The target is a STAS domain-containing protein from Micromonosporaceae.

Target sequence: MATIFPVGTGVGRAEIPALCAALAALLHGREPGVVLCEMAGPGRPGIATVEALARLRLTAQRYGWQLRVRGMTTELHRLIGLLGLTAVLPADGDIHP

Starting minibinder sequence: MAKLKKFMDKVYLVIKAIKEGRDNLQKLMKEQVENFPESAVKDDKSGRELRKAYKKVKKAVEKGEKDKKKFKKLFEKLLWALIIYFDEHR

Modelled complex:
Amino acid sequence: MATIFPVGTGVGRAEIPALCAALAALLHGREPGVVLCEMAGPGRPGIATVEALARLRLTAQRYGWQLRVRGMTTELHRLIGLLGLTAVLPADGDIHP
Amino acid sequence: MAKLKKFMDKVYLVIKAIKEGRDNLQKLMKEQVENFPESAVKDDKSGRELRKAYKKVKKAVEKGEKDKKKFKKLFEKLLWALIIYFDEHR
């Protein structure tokens, strides 16, 4: 089944541990499915955005969950591709301008 | 840990420089190899994988490798190893 997990586009590196802990708490004890990381909020994606998503992917993987990125903008998609992480952070649905 | 975070930030910049086709790429990559903070990396599974990814970049630089696609893949693997390392060591 799918579980939605909101992630701010402008997330900072300092916020990443708390995001990972929140996801772990959400997934703990549940049958594995797909985490849909819903990109939201103001700000432009940067390295911290991609780092956050990558670390959330590792958290989901520890619980046997798959991860996809919902609401991916063209800018975020390009940054993920630039860094070679497209296979790790697949889009869920359309890429938005 | 601060040294390793600064190193990761520079890896991002190297990957961008490779994509952009910038001049002096060999010098930039050599400087990155020379500045690896090896003493900051713990001797556990993620630390060993990080060192392995670093050594592959180092060997390519020392051999005079010229293939930009190969370097991009090597630095991407180094970046992924760094991400895993920080995930395990906060």

All structures and effects on binding described here come from computed models of the complex, not from measurements.

## Round 1: Position 86

What does Phe86Ile do to a binder residue that only grazes the target's Arg55?

It is predicted to be beneficial, and the variant becomes the incumbent. Ile86 also only grazes Arg55, but the binder's Met8 now meets target Glu51, and its Ile15 and Lys72 rest against target Leu82. The smaller side chain may let the binder settle more closely.

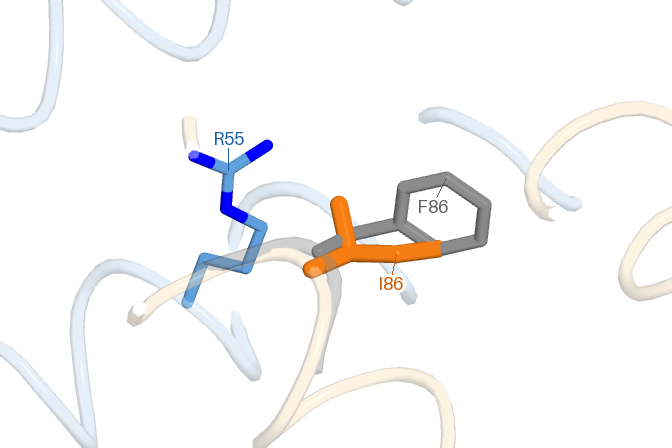
Phe86Ile beside target Arg55, with the old side chain in gray, the new one in orange and target residues in blue. Only one of the repeated predictions is pictured each time, with dashes for its possible hydrogen bonds; a bond that most other predictions lack is treated as absent in the text.

## Round 2: Positions 16 and 76

Binder Lys16 brushes target Leu82, while binder Glu76 lies against target Leu83 and Gly84. How does Lys16Trp/Glu76Tyr fare?

Predicted affinity decreases sharply, and the incumbent stays. Trp16 packs against Leu82 and Tyr76 keeps the old neighbors, but binder Lys72 loses both its packing with Leu82 and its hydrogen bond to that residue's backbone. Losing this bond without a replacement may contribute.

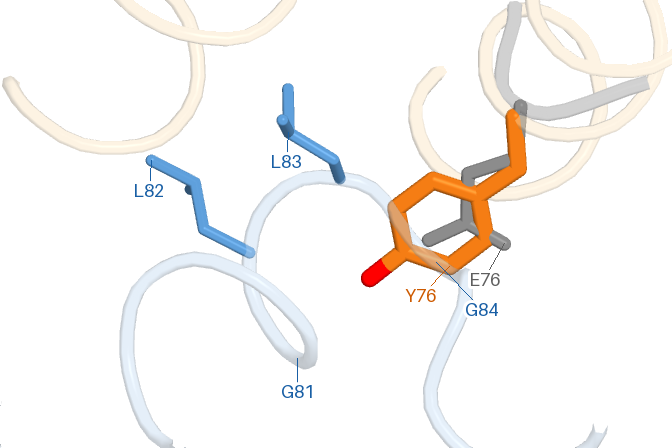
Glu76Tyr with target Gly81, Leu82, Leu83 and Gly84.

## Round 3: Position 79

What follows from Leu79Phe, where the binder's leucine touches target Leu83?

The variant is a better predicted binder and is carried forward. Phe79 reaches target Ile47 and Leu85 as well as Leu83. Binder Tyr12 gains contact with the target's own Leu79, though binder Ile15 leaves Leu83. The larger ring probably fills this hydrophobic patch more completely.

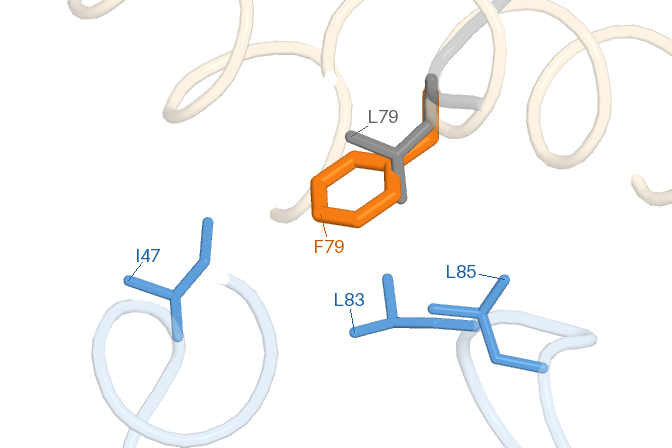
Leu79Phe with target Ile47, Leu83 and Leu85.

## Round 4: Positions 80 and 83

Binder Trp80 covers target Leu58, Leu85 and Val88, and binder Ile83 sits on target Ala54. What happens with Trp80Met/Ile83Thr?

The pair is predicted to be strongly deleterious and is dropped. The model gives no reliable placement of the binder, so new contacts cannot be read. Removing a broad ring and making its neighbor polar plausibly weakens the hydrophobic face, but the two effects cannot be separated.

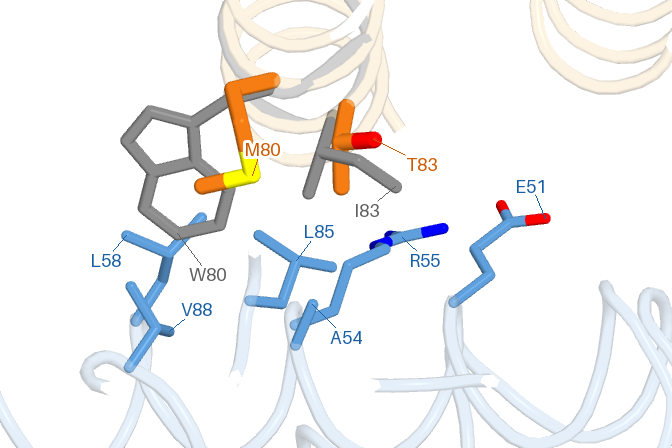
Trp80Met/Ile83Thr laid onto the earlier design's pose, near target Ala54, Leu58, Leu85 and Val88.

## Round 5: Position 90

The binder's terminal Arg90 lies near two other positive charges, target Arg55 and Arg62. What does Arg90Met change?

The mutation is predicted to be neutral and is not kept. Met90 makes only glancing contact with Arg55, so removing the repulsion seems insufficient by itself.

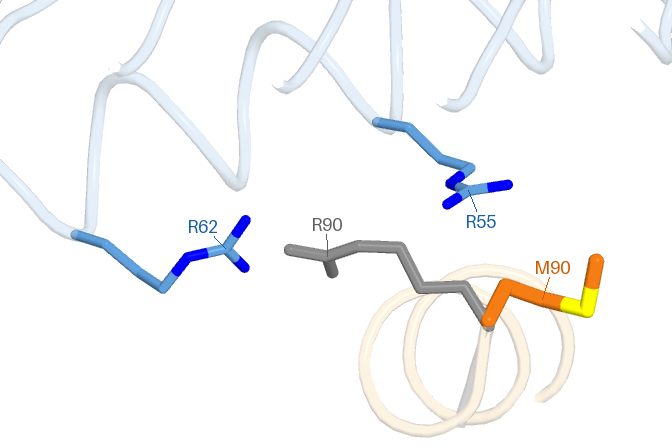
Arg90Met with target Arg55 and Arg62.

## Round 6: Positions 8 and 9

In the binder's first helix, Met8 touches target Glu51 and Asp9 forms a salt bridge with target Arg13. What comes of Met8Ser/Asp9Pro?

The variant is predicted to bind far worse, leaving the incumbent in place. Its bound arrangement is too uncertain to interpret. Serine lacks methionine's reach, while proline removes the charge and tends to disrupt helices, and any of these could matter.

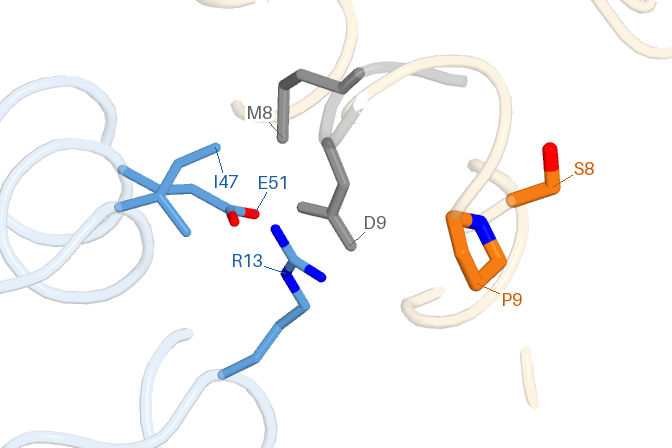
Met8Ser/Asp9Pro laid onto the earlier design's pose, near target Arg13, Ile47 and Glu51.

## Round 7: Positions 12 and 79

Binder Tyr12 contacts target Ile47, Leu79 and Leu83, and binder Phe79 contacts target Ile47, Leu83 and Leu85. How does Tyr12Phe/Phe79Ile compare?

It is a much poorer predicted binder and is set aside. Phe12 keeps the tyrosine's partners and adds target Leu82, but Ile79 holds only Leu83, and binder Lys72 loses its hydrogen bond to the Leu82 backbone. Shorter reach at position 79 is a plausible cause, consistent with round 3, though it is not isolated here.

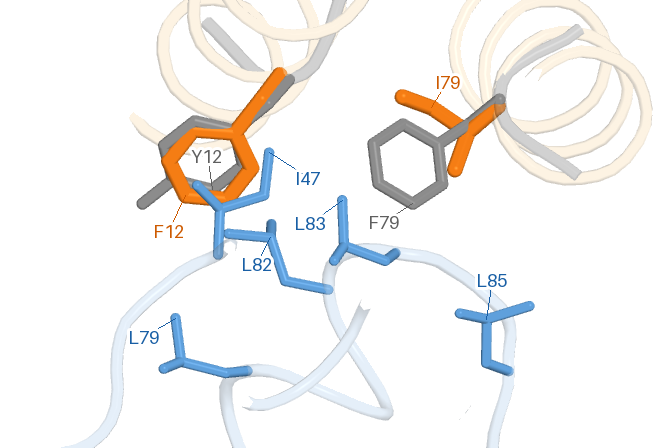
Tyr12Phe/Phe79Ile with target Ile47, Leu79, Leu82, Leu83 and Leu85.

## Round 8: Position 57

What about Val57Ala, at a site in the binder's third helix with no lasting target contact?

Predicted affinity is essentially unchanged, and valine stays. Alanine also makes no steady contact, which probably explains the indifference.

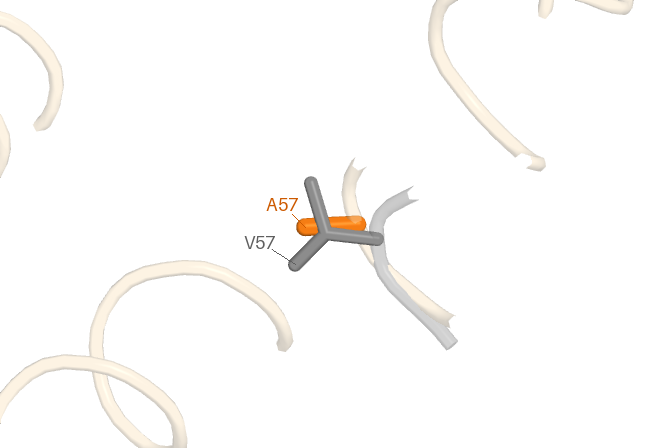
Val57Ala, with no target residue close enough to be drawn.

## Round 9: Positions 12 and 15

Binder Tyr12 rests on target Ile47, Leu79 and Leu83, and binder Ile15 on target Leu82. Where does Tyr12Leu/Ile15Met lead?

Predicted affinity decreases greatly, so neither mutation is kept. Leu12 loses target Leu79, Met15 adds Leu83, and binder Ile84 parts from target Leu58. These modest shifts do not readily explain so large a drop.

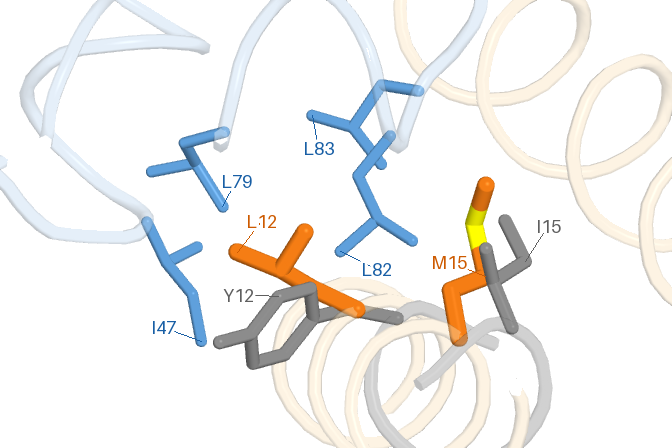
Tyr12Leu/Ile15Met with target Ile47, Leu79, Leu82 and Leu83.

## Round 10: Positions 76 and 90

Binder Glu76 lies on target Leu83 and Gly84, while binder Arg90 faces target Arg55 and Arg62. What does Glu76Gln/Arg90Glu do?

Predicted affinity increases, making this the incumbent. Gln76 keeps the packing and hydrogen bonds to the backbone of target Leu82, as binder Lys72 gives up that role. Glu90 forms a salt bridge with Arg55 and touches target Pro17, though it nears the negative target Glu51. Glutamine's amide can donate a hydrogen bond where glutamate cannot, and the charge reversal turns repulsion from Arg55 into attraction, so either mutation could help.

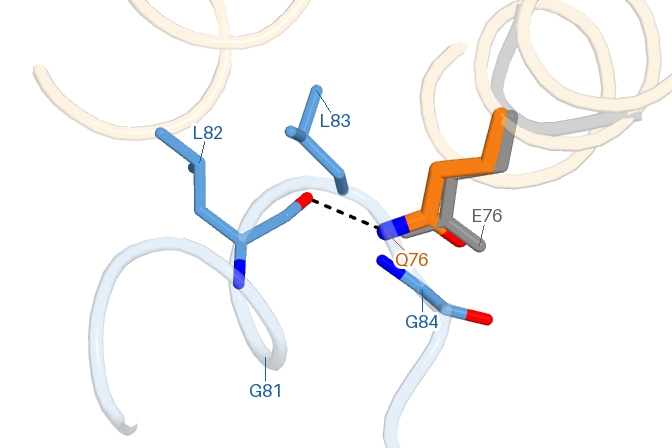
Glu76Gln with target Gly81, Leu82, Leu83 and Gly84.

## Round 11: Positions 76 and 90 again

With binder Gln76 bonded to the backbone of target Leu82 and binder Glu90 paired with target Arg55, how does Gln76Val/Glu90Met fare?

It is predicted to bind worse, and the incumbent stands. Val76 still touches target Leu83 and Gly84, and Met90 leans on Arg55, but both polar links vanish. Binder Phe79 also loses target Leu85. Packing alone seems a poor substitute for those links.

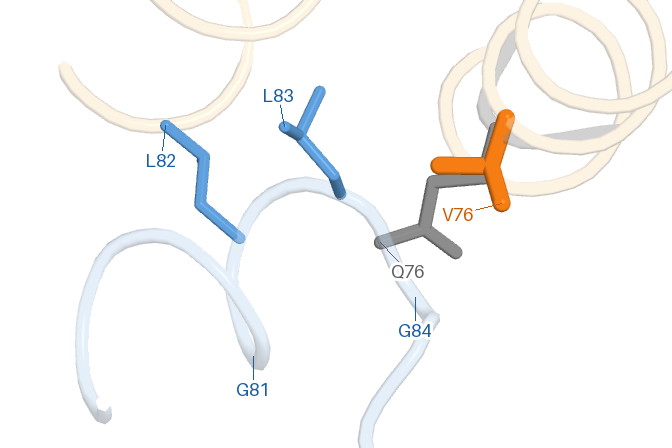
Gln76Val with target Gly81, Leu82, Leu83 and Gly84.

## Round 12: Position 84

Binder Ile84 packs against target Leu58. What is the effect of Ile84Ser?

It is predicted to be neutral, and isoleucine remains. Ser84 scarcely reaches Leu58, a loss that may matter little because the binder's Trp80 and Asp87 also cover that leucine.

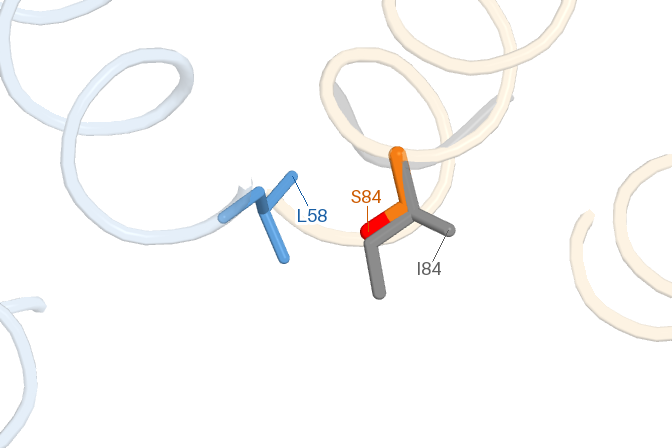
Ile84Ser with target Leu58.

## Round 13: Position 90 again

Binder Glu90 touches target Pro17 and pairs with target Arg55, close to target Glu51. What happens with Glu90Gln?

The variant is predicted to bind about as well and is not adopted. Gln90 keeps Pro17 and hydrogen bonds to Arg55. That bond, with relief from repulsion by Glu51, may offset the missing salt bridge.

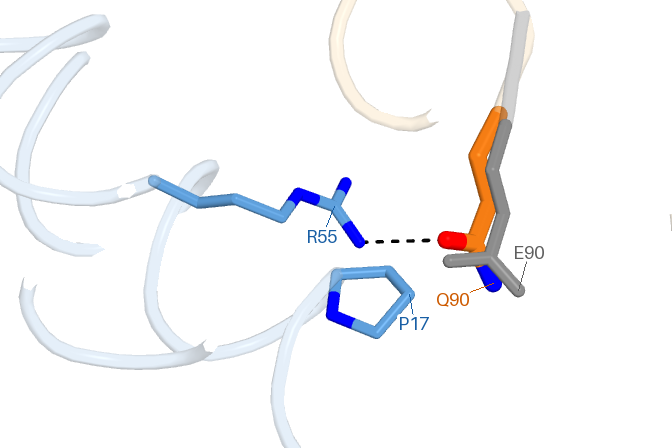
Glu90Gln with target Pro17 and Arg55.

## Round 14: Positions 12 and 84

Binder Tyr12 spans target Ile47, Leu79 and Leu83, and binder Ile84 meets target Leu58. What does Tyr12Gln/Ile84Ala bring?

Predicted affinity holds about level, and the incumbent stays. Gln12 retains only Ile47, Ala84 skims Leu58, and binder Phe79 loses target Ile47 and Leu85. New packing between binder Lys16 and target Leu82 may compensate, but the contacts do not fully explain this tolerance.

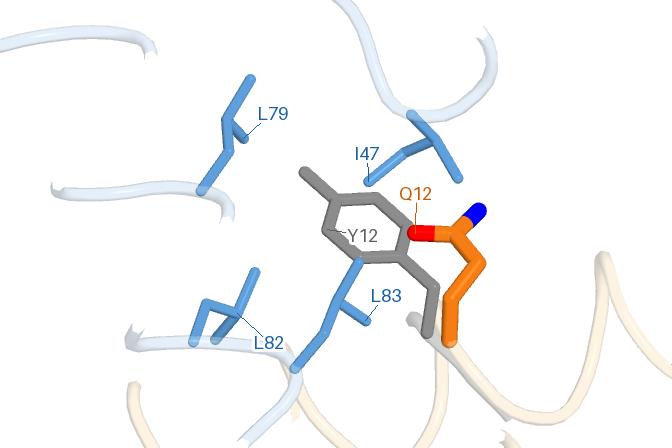
Tyr12Gln with target Ile47, Leu79, Leu82 and Leu83.

## Round 15: Position 84 again

How does Ile84Val, which shortens the binder side chain lying on target Leu58, compare?

The mutation is predicted to be neutral and is not carried forward. Like serine and alanine, valine hardly touches Leu58, again suggesting that this contact is dispensable.

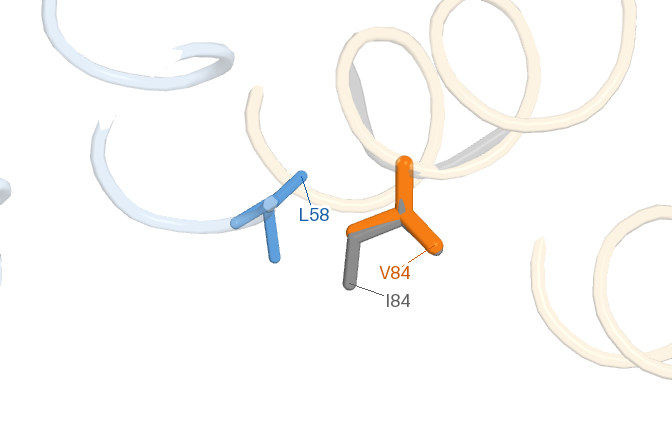
Ile84Val with target Leu58.

## Round 16: Position 86 again

Binder Ile86 lightly touches target Glu51 and Arg55. What follows from Ile86Trp?

The variant is a comparable predicted binder, so the incumbent remains. Trp86 packs against target Arg13, Ile16, Glu51 and Arg55. However, binder Tyr12, Phe79 and Glu90 lose target Leu79, Leu85 and Pro17 respectively, and binder Asp9 approaches the like-charged Glu51. The gains and losses may cancel.

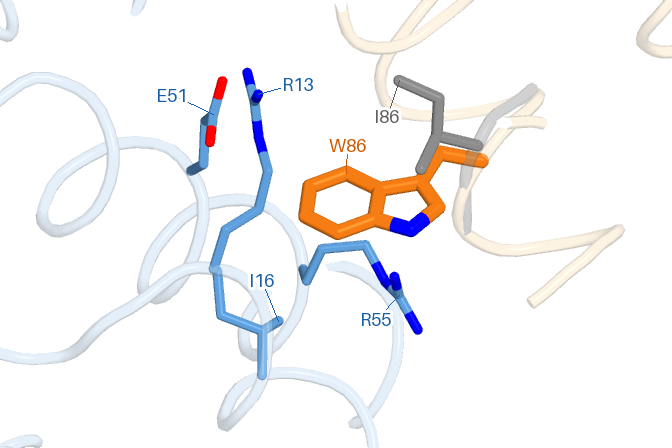
Ile86Trp with target Arg13, Ile16, Glu51 and Arg55.

## Which design leads overall?

The best is Leu79Phe/Phe86Ile with Glu76Gln/Arg90Glu added in round 10. It is predicted to bind far better than the starting design, with a confidently modelled interface.

Final sequence: MAKLKKFMDKVYLVIKAIKEGRDNLQKLMKEQVENFPESAVKDDKSGRELRKAYKKVKKAVEKGEKDKKKFKKLFQKLFWALIIYIDEHE

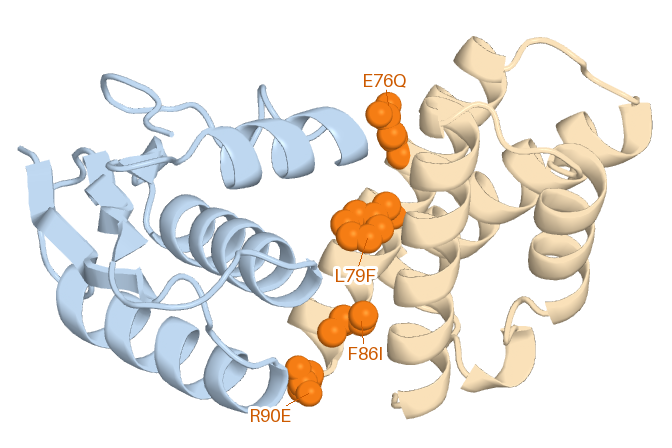
The final complex, with the target in pale blue, the binder in pale orange and side chains that differ from the start as orange spheres.

## What does this target want from a binder?

The predictions favor large hydrophobic side chains on the binder's fourth helix: Phe79 against target Ile47, Leu83 and Leu85, Trp80 against target Leu58, Leu85 and Val88, and Ile83 against target Ala54. Of these, only Phe79 was tested alone. The binder's first helix adds Tyr12, Ile15 and Lys19 around target Leu82 and Leu83, although a ring at position 12 does not appear essential.

Around that core, the models favor polar partners. Binder Gln76 offers a hydrogen bond to the backbone of target Leu82, binder Asp9 pairs with target Arg13, and binder Asp87 with target Arg55 and Arg62. Glutamate or glutamine at binder position 90 also engages Arg55. At binder position 86, isoleucine is preferred to phenylalanine and tryptophan adds nothing further, while positions 57 and 84 accept smaller residues.

The predictions argue against shrinking binder positions 80 and 83 together or making both 76 and 90 nonpolar. They also disfavor Met8Ser/Asp9Pro, Lys16Trp/Glu76Tyr, Tyr12Phe/Phe79Ile and Tyr12Leu/Ile15Met, each judged only as a pair.